# An antibody Fv against malonate decarboxylase acyl carrier protein

Target, from Neisseria sp. 3986: MERFSFSMPAAGTARRHAAAGCVASGDLEILLEPAAGGCLHITVMSSVNGGRARWRALFERALSDRAVPAGRVEIHDFGATPGVVRLRLAQIFTEAGV

Starting Fv: VH: DVQLQESGPGLVKPSQSLSLTCTVTGYSISRRRFWNWIRQFPGNELEWMGYIYDETYISYNPSLKSRISITRDTSKNQFFLQLNPVTTEDTATYYCARIDRINFNLDYWGQGTLVTVSA VL: DIKMTQSPSLMSASPGEKVTMTCSASSSVTYYYWYQQKPRSSPKPWIYLDSELASGVPARFSGSGSGTSYSLTISSMEAEDAATYYCQQNHKGLLTFGAGTKLEIK

A model of the two together, with the target as the first chain:
């Protein structure tokens, strides 16, 4: 199991706690907790090897053209593809009222 | 390779406006990164002044919010600091810098430009 | 508002010595960042997200700690390590720096 941390500048706030995805092979679970403070902190717990550089590249592509809300995101990864990661990130922000 | 370079007047009178330019080479500022101004006082204390992401997403240090403006010109690949009015306490070396968005780390800095505010 | 306190403000070490400097925050912060600055140069990223070394930083550097107290350690001092080191945090959306620790070689 690999664990990685990331921190990003943020604008605005999410309106509510949210969850997306599921505990299943080829998917991931994302939890979002709103917080004030101008930062989004992301923690990834992954059951597959890929290294921190893979997750950095995923976030760079998935979030490059959007503001992110302040808060804490926890990702539990079960082998999600880049497309699934992008989908679940979009879902979590929508569910949180961003 | 990404490079940032500060330019502007080295001497400004109190109550006037300080204007600085950061020129970026090796990276387009229209690619939506966080472009910062940081200053270092004569006693070596560092102060973050603010950043611009784009025209709708700008953040300022609350201590400066009434006096500071950060803007950009993507056609010239430049971003700007304006601080108005200034006092002698604004004498500092001014740096522009980029935030690595994913780590929230100030990864590229300019060489710095000294601005002296004196009567 | 979070105040960052670095200690010591000035220290010296001989080649091969272990060096430890500290950074304390007035309340708990999530991550600490460190920058190295040499005379007539701008700061360079050194350590980010508590313990990740920036590109080109020698493995003799490490960061550890949590909450309100954090340390930068050099396992074996080298002459090129003489510099001023600044800690930094961005909790509550405000980037703030410590006053720095100046490290000199003996």

The site combined a target strand (S5 to P9), neighbouring strand residues C39 and H41, and a helical face bearing R52, R56, F59, E60 and L63. Loops around target A10, G37 and R66 bordered it. Binder residues are marked VH or VL, and numbering is sequential along each chain.

None of these binders was made or tested, and all structures and binding effects are computed predictions. Each mutant was compared with the parent, the best design up to that point.

## The target loops around R66 and A11

The first mutation was VH R101→F, in CDR-H3. The arginine had hydrogen-bonded to the backbone of target L63, S64 and R66 and rested against L63. Predicted binding was greatly reduced, and the mutant could not be placed reliably on the target. Arginine can donate hydrogen bonds to backbone carbonyls exposed at a helix end, an anchor that phenylalanine probably could not replace.

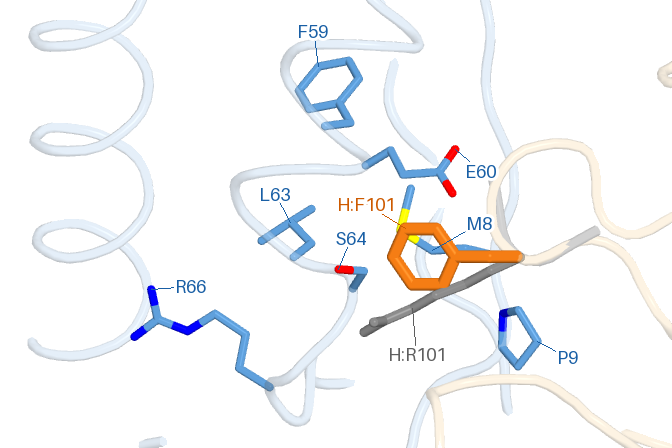
VH R101→F near target L63, S64 and R66, with the old side chain gray, the new one orange and target residues blue. Throughout, dashed lines are the polar contacts of just the one model drawn; a bond that most other predictions lack is treated as absent in the text.

VH Y57→K changed a CDR-H2 tyrosine that lay against target A10, A11 and A67 and hydrogen-bonded to the backbone of A10 and A11. Predicted affinity fell. The lysine only grazed target A10, and VH F104 lost contact with target M8, although VH R32 gained contacts at target D65 and R66. A flexible, charged side chain was probably a poor partner for these alanines.

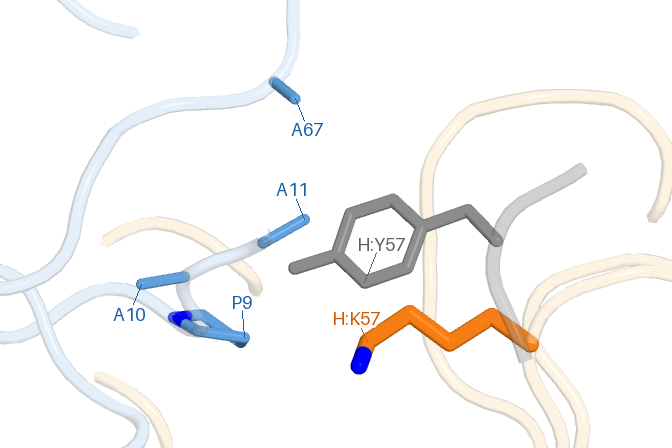
VH Y57→K beside target A10, A11 and A67.

## The strands and the G37 loop

In CDR-L1, VL Y31→S removed a ring that covered target S5, S7 and H41 and hydrogen-bonded to S5. Predicted binding was essentially unchanged, and the parent was kept. The serine hydrogen-bonded to target R52, and VH F34 gained packing on target A10 and A11. Meanwhile, VH D100 lost its salt bridge to target R56, and VH I102 lost contacts with target F6 and S7. Gains and losses may have cancelled.

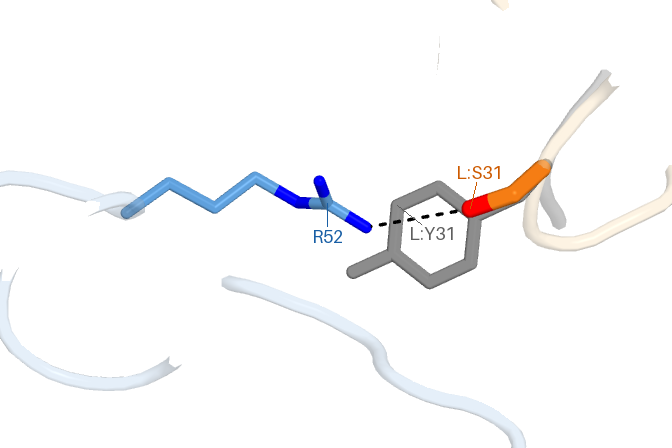
VL Y31→S near target R52, with the parent laid onto the mutant's pose.

VL G93→D added a side chain where CDR-L3 made a backbone hydrogen bond with target G37. The mutation was predicted to destabilize the complex. That bond survived, so the contacts did not explain the loss. Glycine may have permitted a loop shape less comfortable for aspartate.

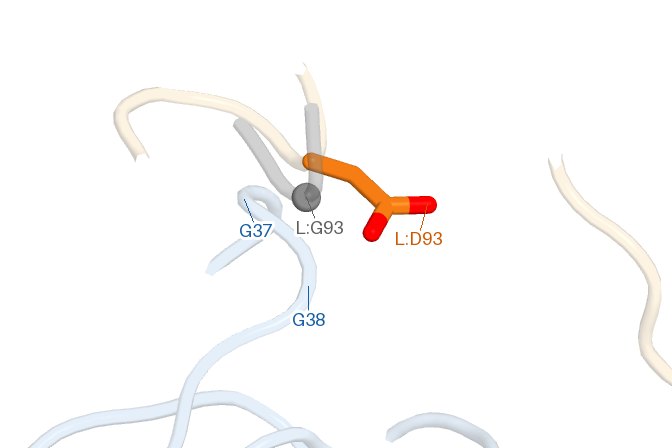
VL G93→D beside target G37 and G38.

VH F104→M replaced a CDR-H3 ring that sat on target S7, M8, P9 and C39, while its backbone paired with S7. Predicted affinity fell sharply, and no dependable binding pose emerged. Methionine is also hydrophobic, but its flexible chain may have fitted this surface less well than a flat ring.

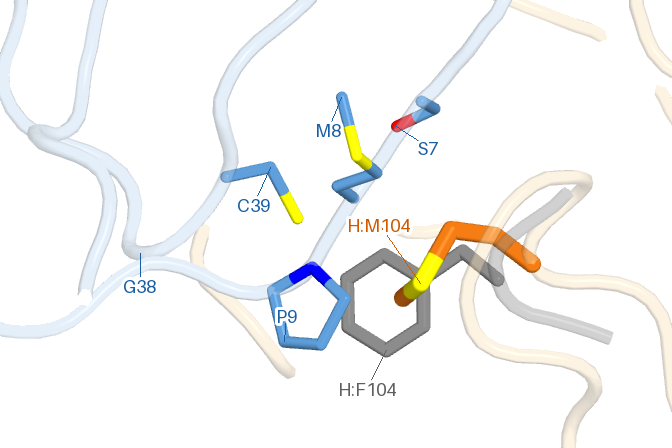
VH F104→M among target S7, M8, P9 and C39.

## Around target R52 and A11

VL E52→W altered a CDR-L2 glutamate that made only glancing contact with target R52. Predicted binding was severely reduced, and the model left the mutant's position uncertain. So light a contact hardly explained this, though losing a negative charge near the arginine or adding a bulky indole could have contributed.

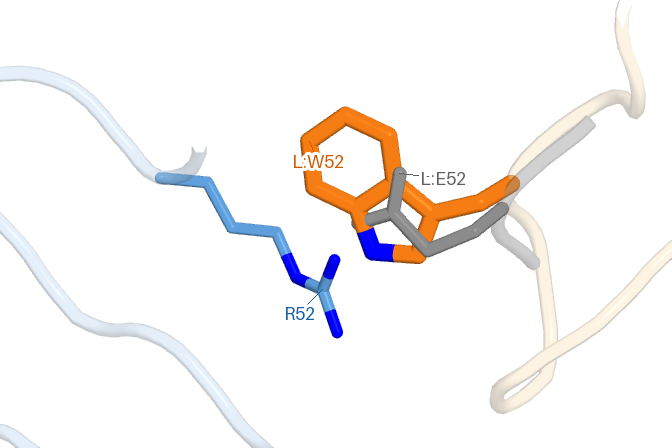
VL E52→W near target R52, with the mutant laid onto the parent's pose.

VH Y57→I returned to the tyrosine that contacted target A10, A11 and A67. This mutation was expected to enhance affinity, and the mutant became the parent. Isoleucine packed against target A11 without the tyrosine's hydrogen bonds. Elsewhere, VL K92 and G93 lost their backbone bonds to target G37, VL K92 gained one to target G38, and VH D100 approached the like-charged target E60. Taken with the lysine result, this suggested that compact, nonpolar packing mattered more here than hydrogen bonding.

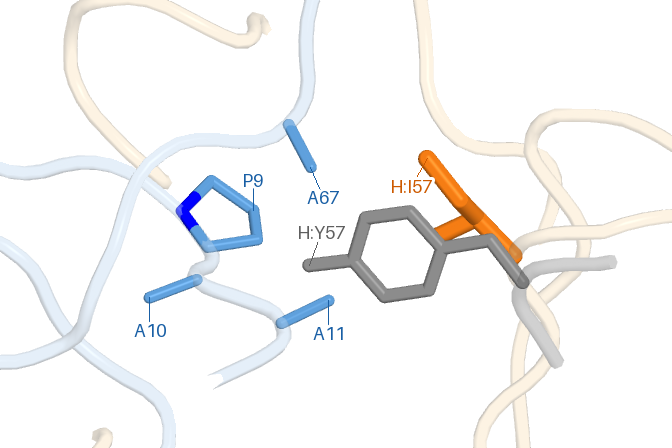
VH Y57→I beside target A10, A11 and A67.

VH N103→D put a charge on a CDR-H3 residue that had hydrogen-bonded to target R52. Predicted binding was reduced, even though the aspartate formed salt bridges with target R52 and R56. VL K92 also lost its backbone bond to target G38. Stripping water from a carboxylate is costly, and with VH D100 already nearby, the new salt bridges may not have repaid that cost.

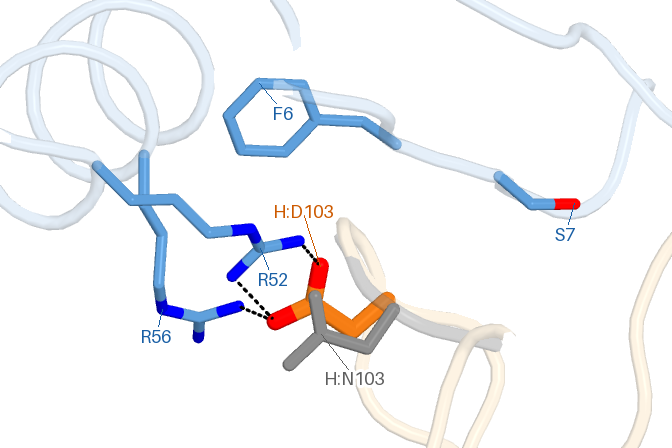
VH N103→D with target R52 and R56.

## Target P9 and its neighbours

In CDR-H1, VH F34→H exchanged the ring that rested on target P9. Predicted affinity rose, and the histidine was carried forward. It still lay against the proline, while VH R101 gained packing on target M8. A smaller, more polar ring may have let the neighbouring loops settle more closely.

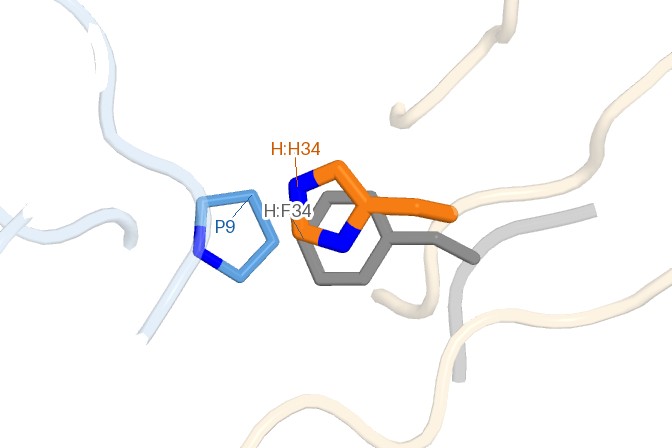
VH F34→H against target P9.

VH R101→F was then tried in this parent, where the arginine contacted target M8 and hydrogen-bonded to the backbone of target L63 and R66. The mutation was predicted to destabilize the complex strongly. This time the phenylalanine was seen nestled against target M8, P9, L63 and V68, while VH I102 lost contact with M8. Extensive hydrophobic packing apparently could not substitute for the backbone hydrogen bonds.

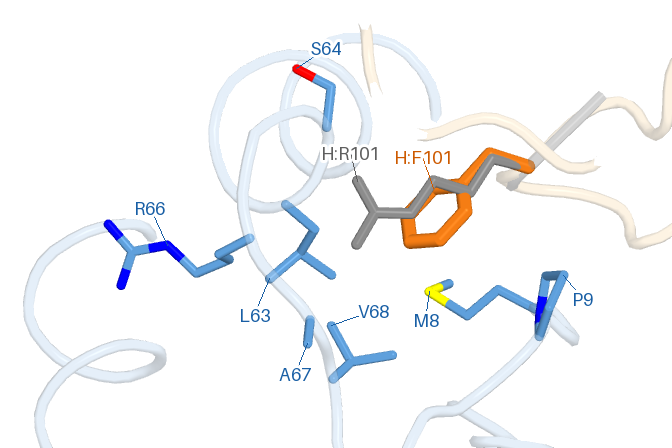
VH R101→F among target M8, P9, L63, R66 and V68.

## Around target C39 and S64

VL H91→D changed a CDR-L3 histidine that just brushed target G37. Predicted binding was improved, making this mutant the parent. The aspartate only skimmed target C39 and H41, so direct contacts offered little explanation. An effect on loop shape or local charge was possible.

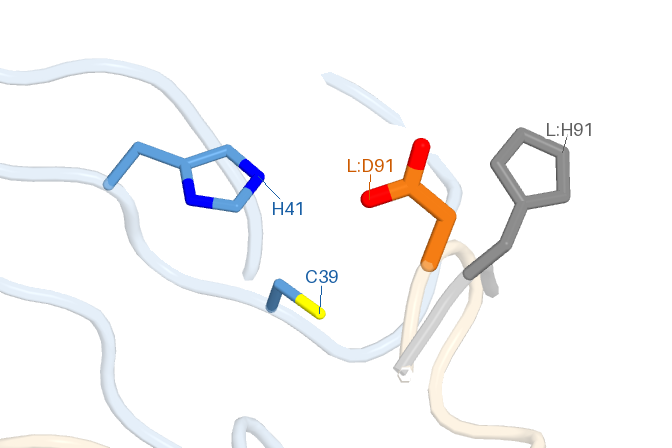
VL H91→D near target C39 and H41.

VH F104→A cut away the ring that covered target S7, M8, P9 and C39. The change was expected to reduce affinity. Alanine kept the backbone bond to target S7 and contact with S7 and P9, but no longer packed on M8 or C39. VH H34 and R101 gained bonds to the backbone of target A10 and S64, respectively, which seemingly did not offset the lost packing. Methionine had fared worse against its own parent, so shape probably mattered as well as size.

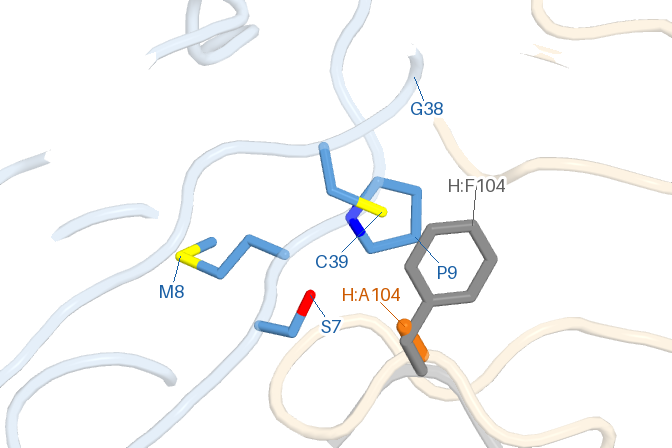
VH F104→A among target S7, M8, P9 and C39.

VH R33→F replaced a CDR-H1 arginine that had formed a salt bridge with target E60 in the starting design but now only grazed target S64. Predicted affinity stayed about level, and the parent was retained. The ring settled against target S64, a small polar residue that probably offered little hydrophobic reward.

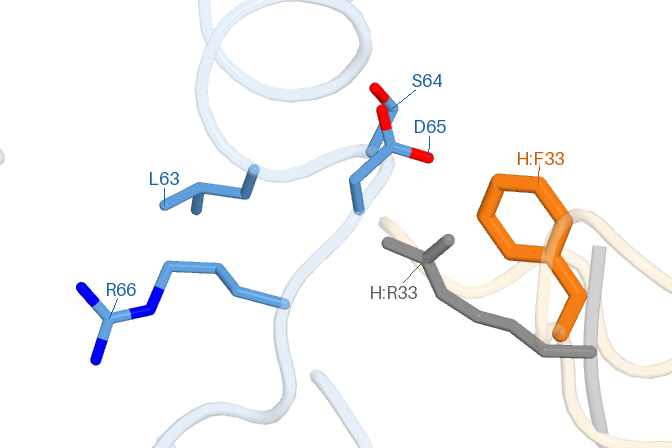
VH R33→F beside target S64 and D65.

## Along the target strand, F6 to P9

VH F104→Y added a hydroxyl to the ring on target S7, M8, P9 and C39. Predicted binding was virtually unchanged, so phenylalanine stayed. Tyrosine reproduced both the packing and the backbone bond to target S7. Of the residues tried here, only the aromatic ones maintained predicted affinity, which pointed to the flat ring as the useful feature.

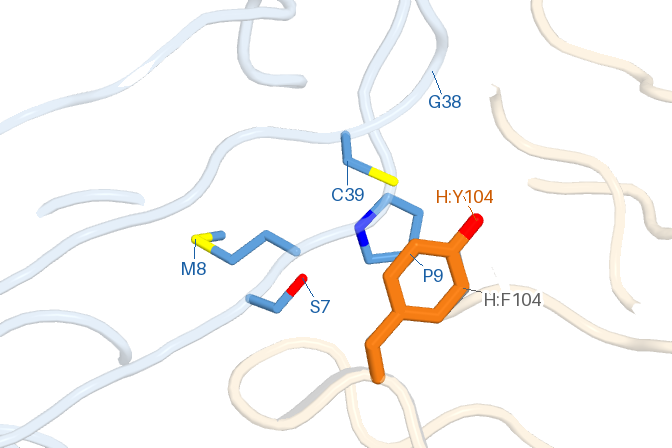
VH F104→Y among target S7, M8, P9 and C39.

VH I102→S shortened a CDR-H3 side chain lodged among target F6, M8, R56, F59 and E60, at a position whose backbone paired with target S7. Predicted affinity dropped steeply, and no trustworthy pose was found. A small, polar serine presumably left the largely hydrophobic space between strand and helix unfilled.

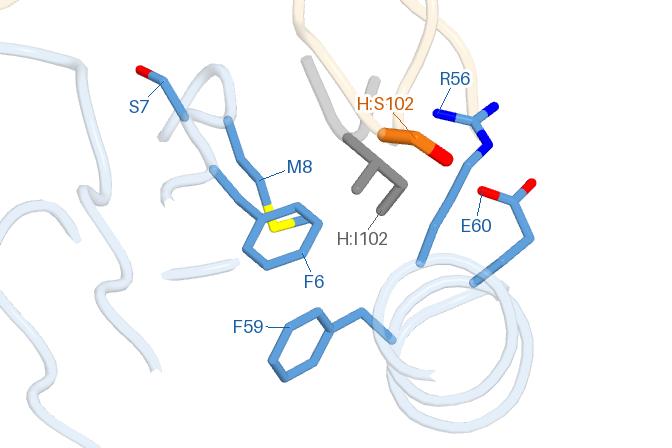
VH I102→S near target F6, M8 and F59, with the mutant laid onto the parent's pose.

VH H34→F restored the original ring where histidine lay on target P9. Predicted binding was reduced. Phenylalanine still contacted the proline and VH R32 gained contact with target S64, but VH R33 came close to the like-charged target R56. That repulsion may have contributed, and histidine was again preferred over phenylalanine.

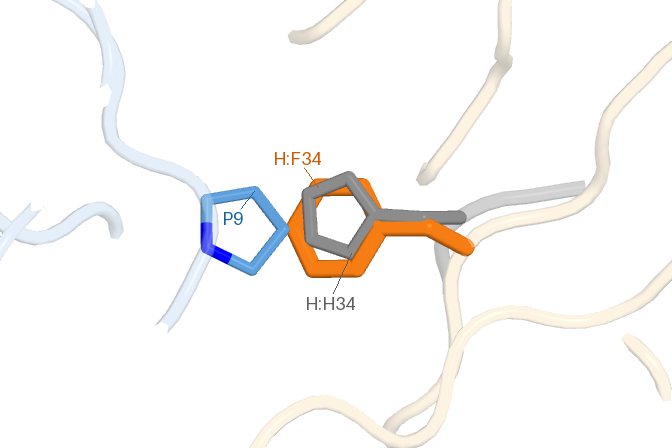
VH H34→F against target P9.

## What this target wants from a binder

The best design carried VH F34→H + VH Y57→I + VL H91→D. Its predicted binding was greatly improved over the start, and its interface was modelled with confidence.

Final Fv: VH: DVQLQESGPGLVKPSQSLSLTCTVTGYSISRRRHWNWIRQFPGNELEWMGYIYDETIISYNPSLKSRISITRDTSKNQFFLQLNPVTTEDTATYYCARIDRINFNLDYWGQGTLVTVSA VL: DIKMTQSPSLMSASPGEKVTMTCSASSSVTYYYWYQQKPRSSPKPWIYLDSELASGVPARFSGSGSGTSYSLTISSMEAEDAATYYCQQNDKGLLTFGAGTKLEIK

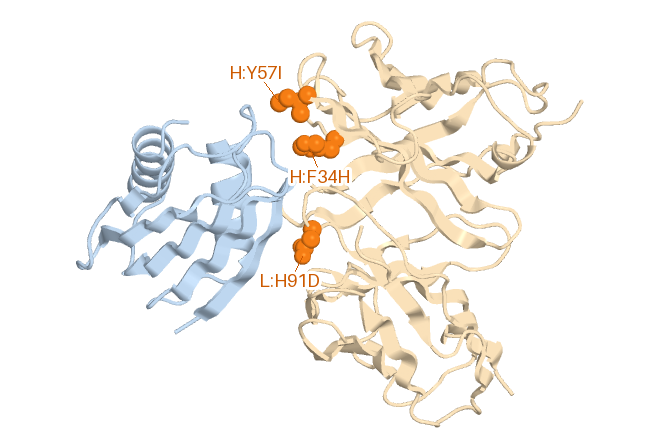
The final complex, with the target pale blue, the binder pale orange and side chains that differ from the start as orange spheres.

The predictions favored an interface carried by CDR-H3. VH 101 needed arginine's hydrogen bonds to the target backbone at L63 and R66. VH 102 needed a hydrophobic side chain such as isoleucine among target F6, M8 and F59, and VH 104 an aromatic ring over target P9 and C39. At VH 103, neutral asparagine suited target R52 better than aspartate.

Around this core, the predictions favored histidine at VH 34, isoleucine at VH 57, aspartate at VL 91, glycine at VL 93 and glutamate at VL 52, which formed a salt bridge with target R52 in the final model. VH 33 and VL 31 tolerated the substitutions tried. The predictions argued against shrinking the hydrophobic anchors, trading backbone hydrogen bonds for packing, placing lysine at VH 57 or tryptophan at VL 52, and assuming that an extra salt bridge must help.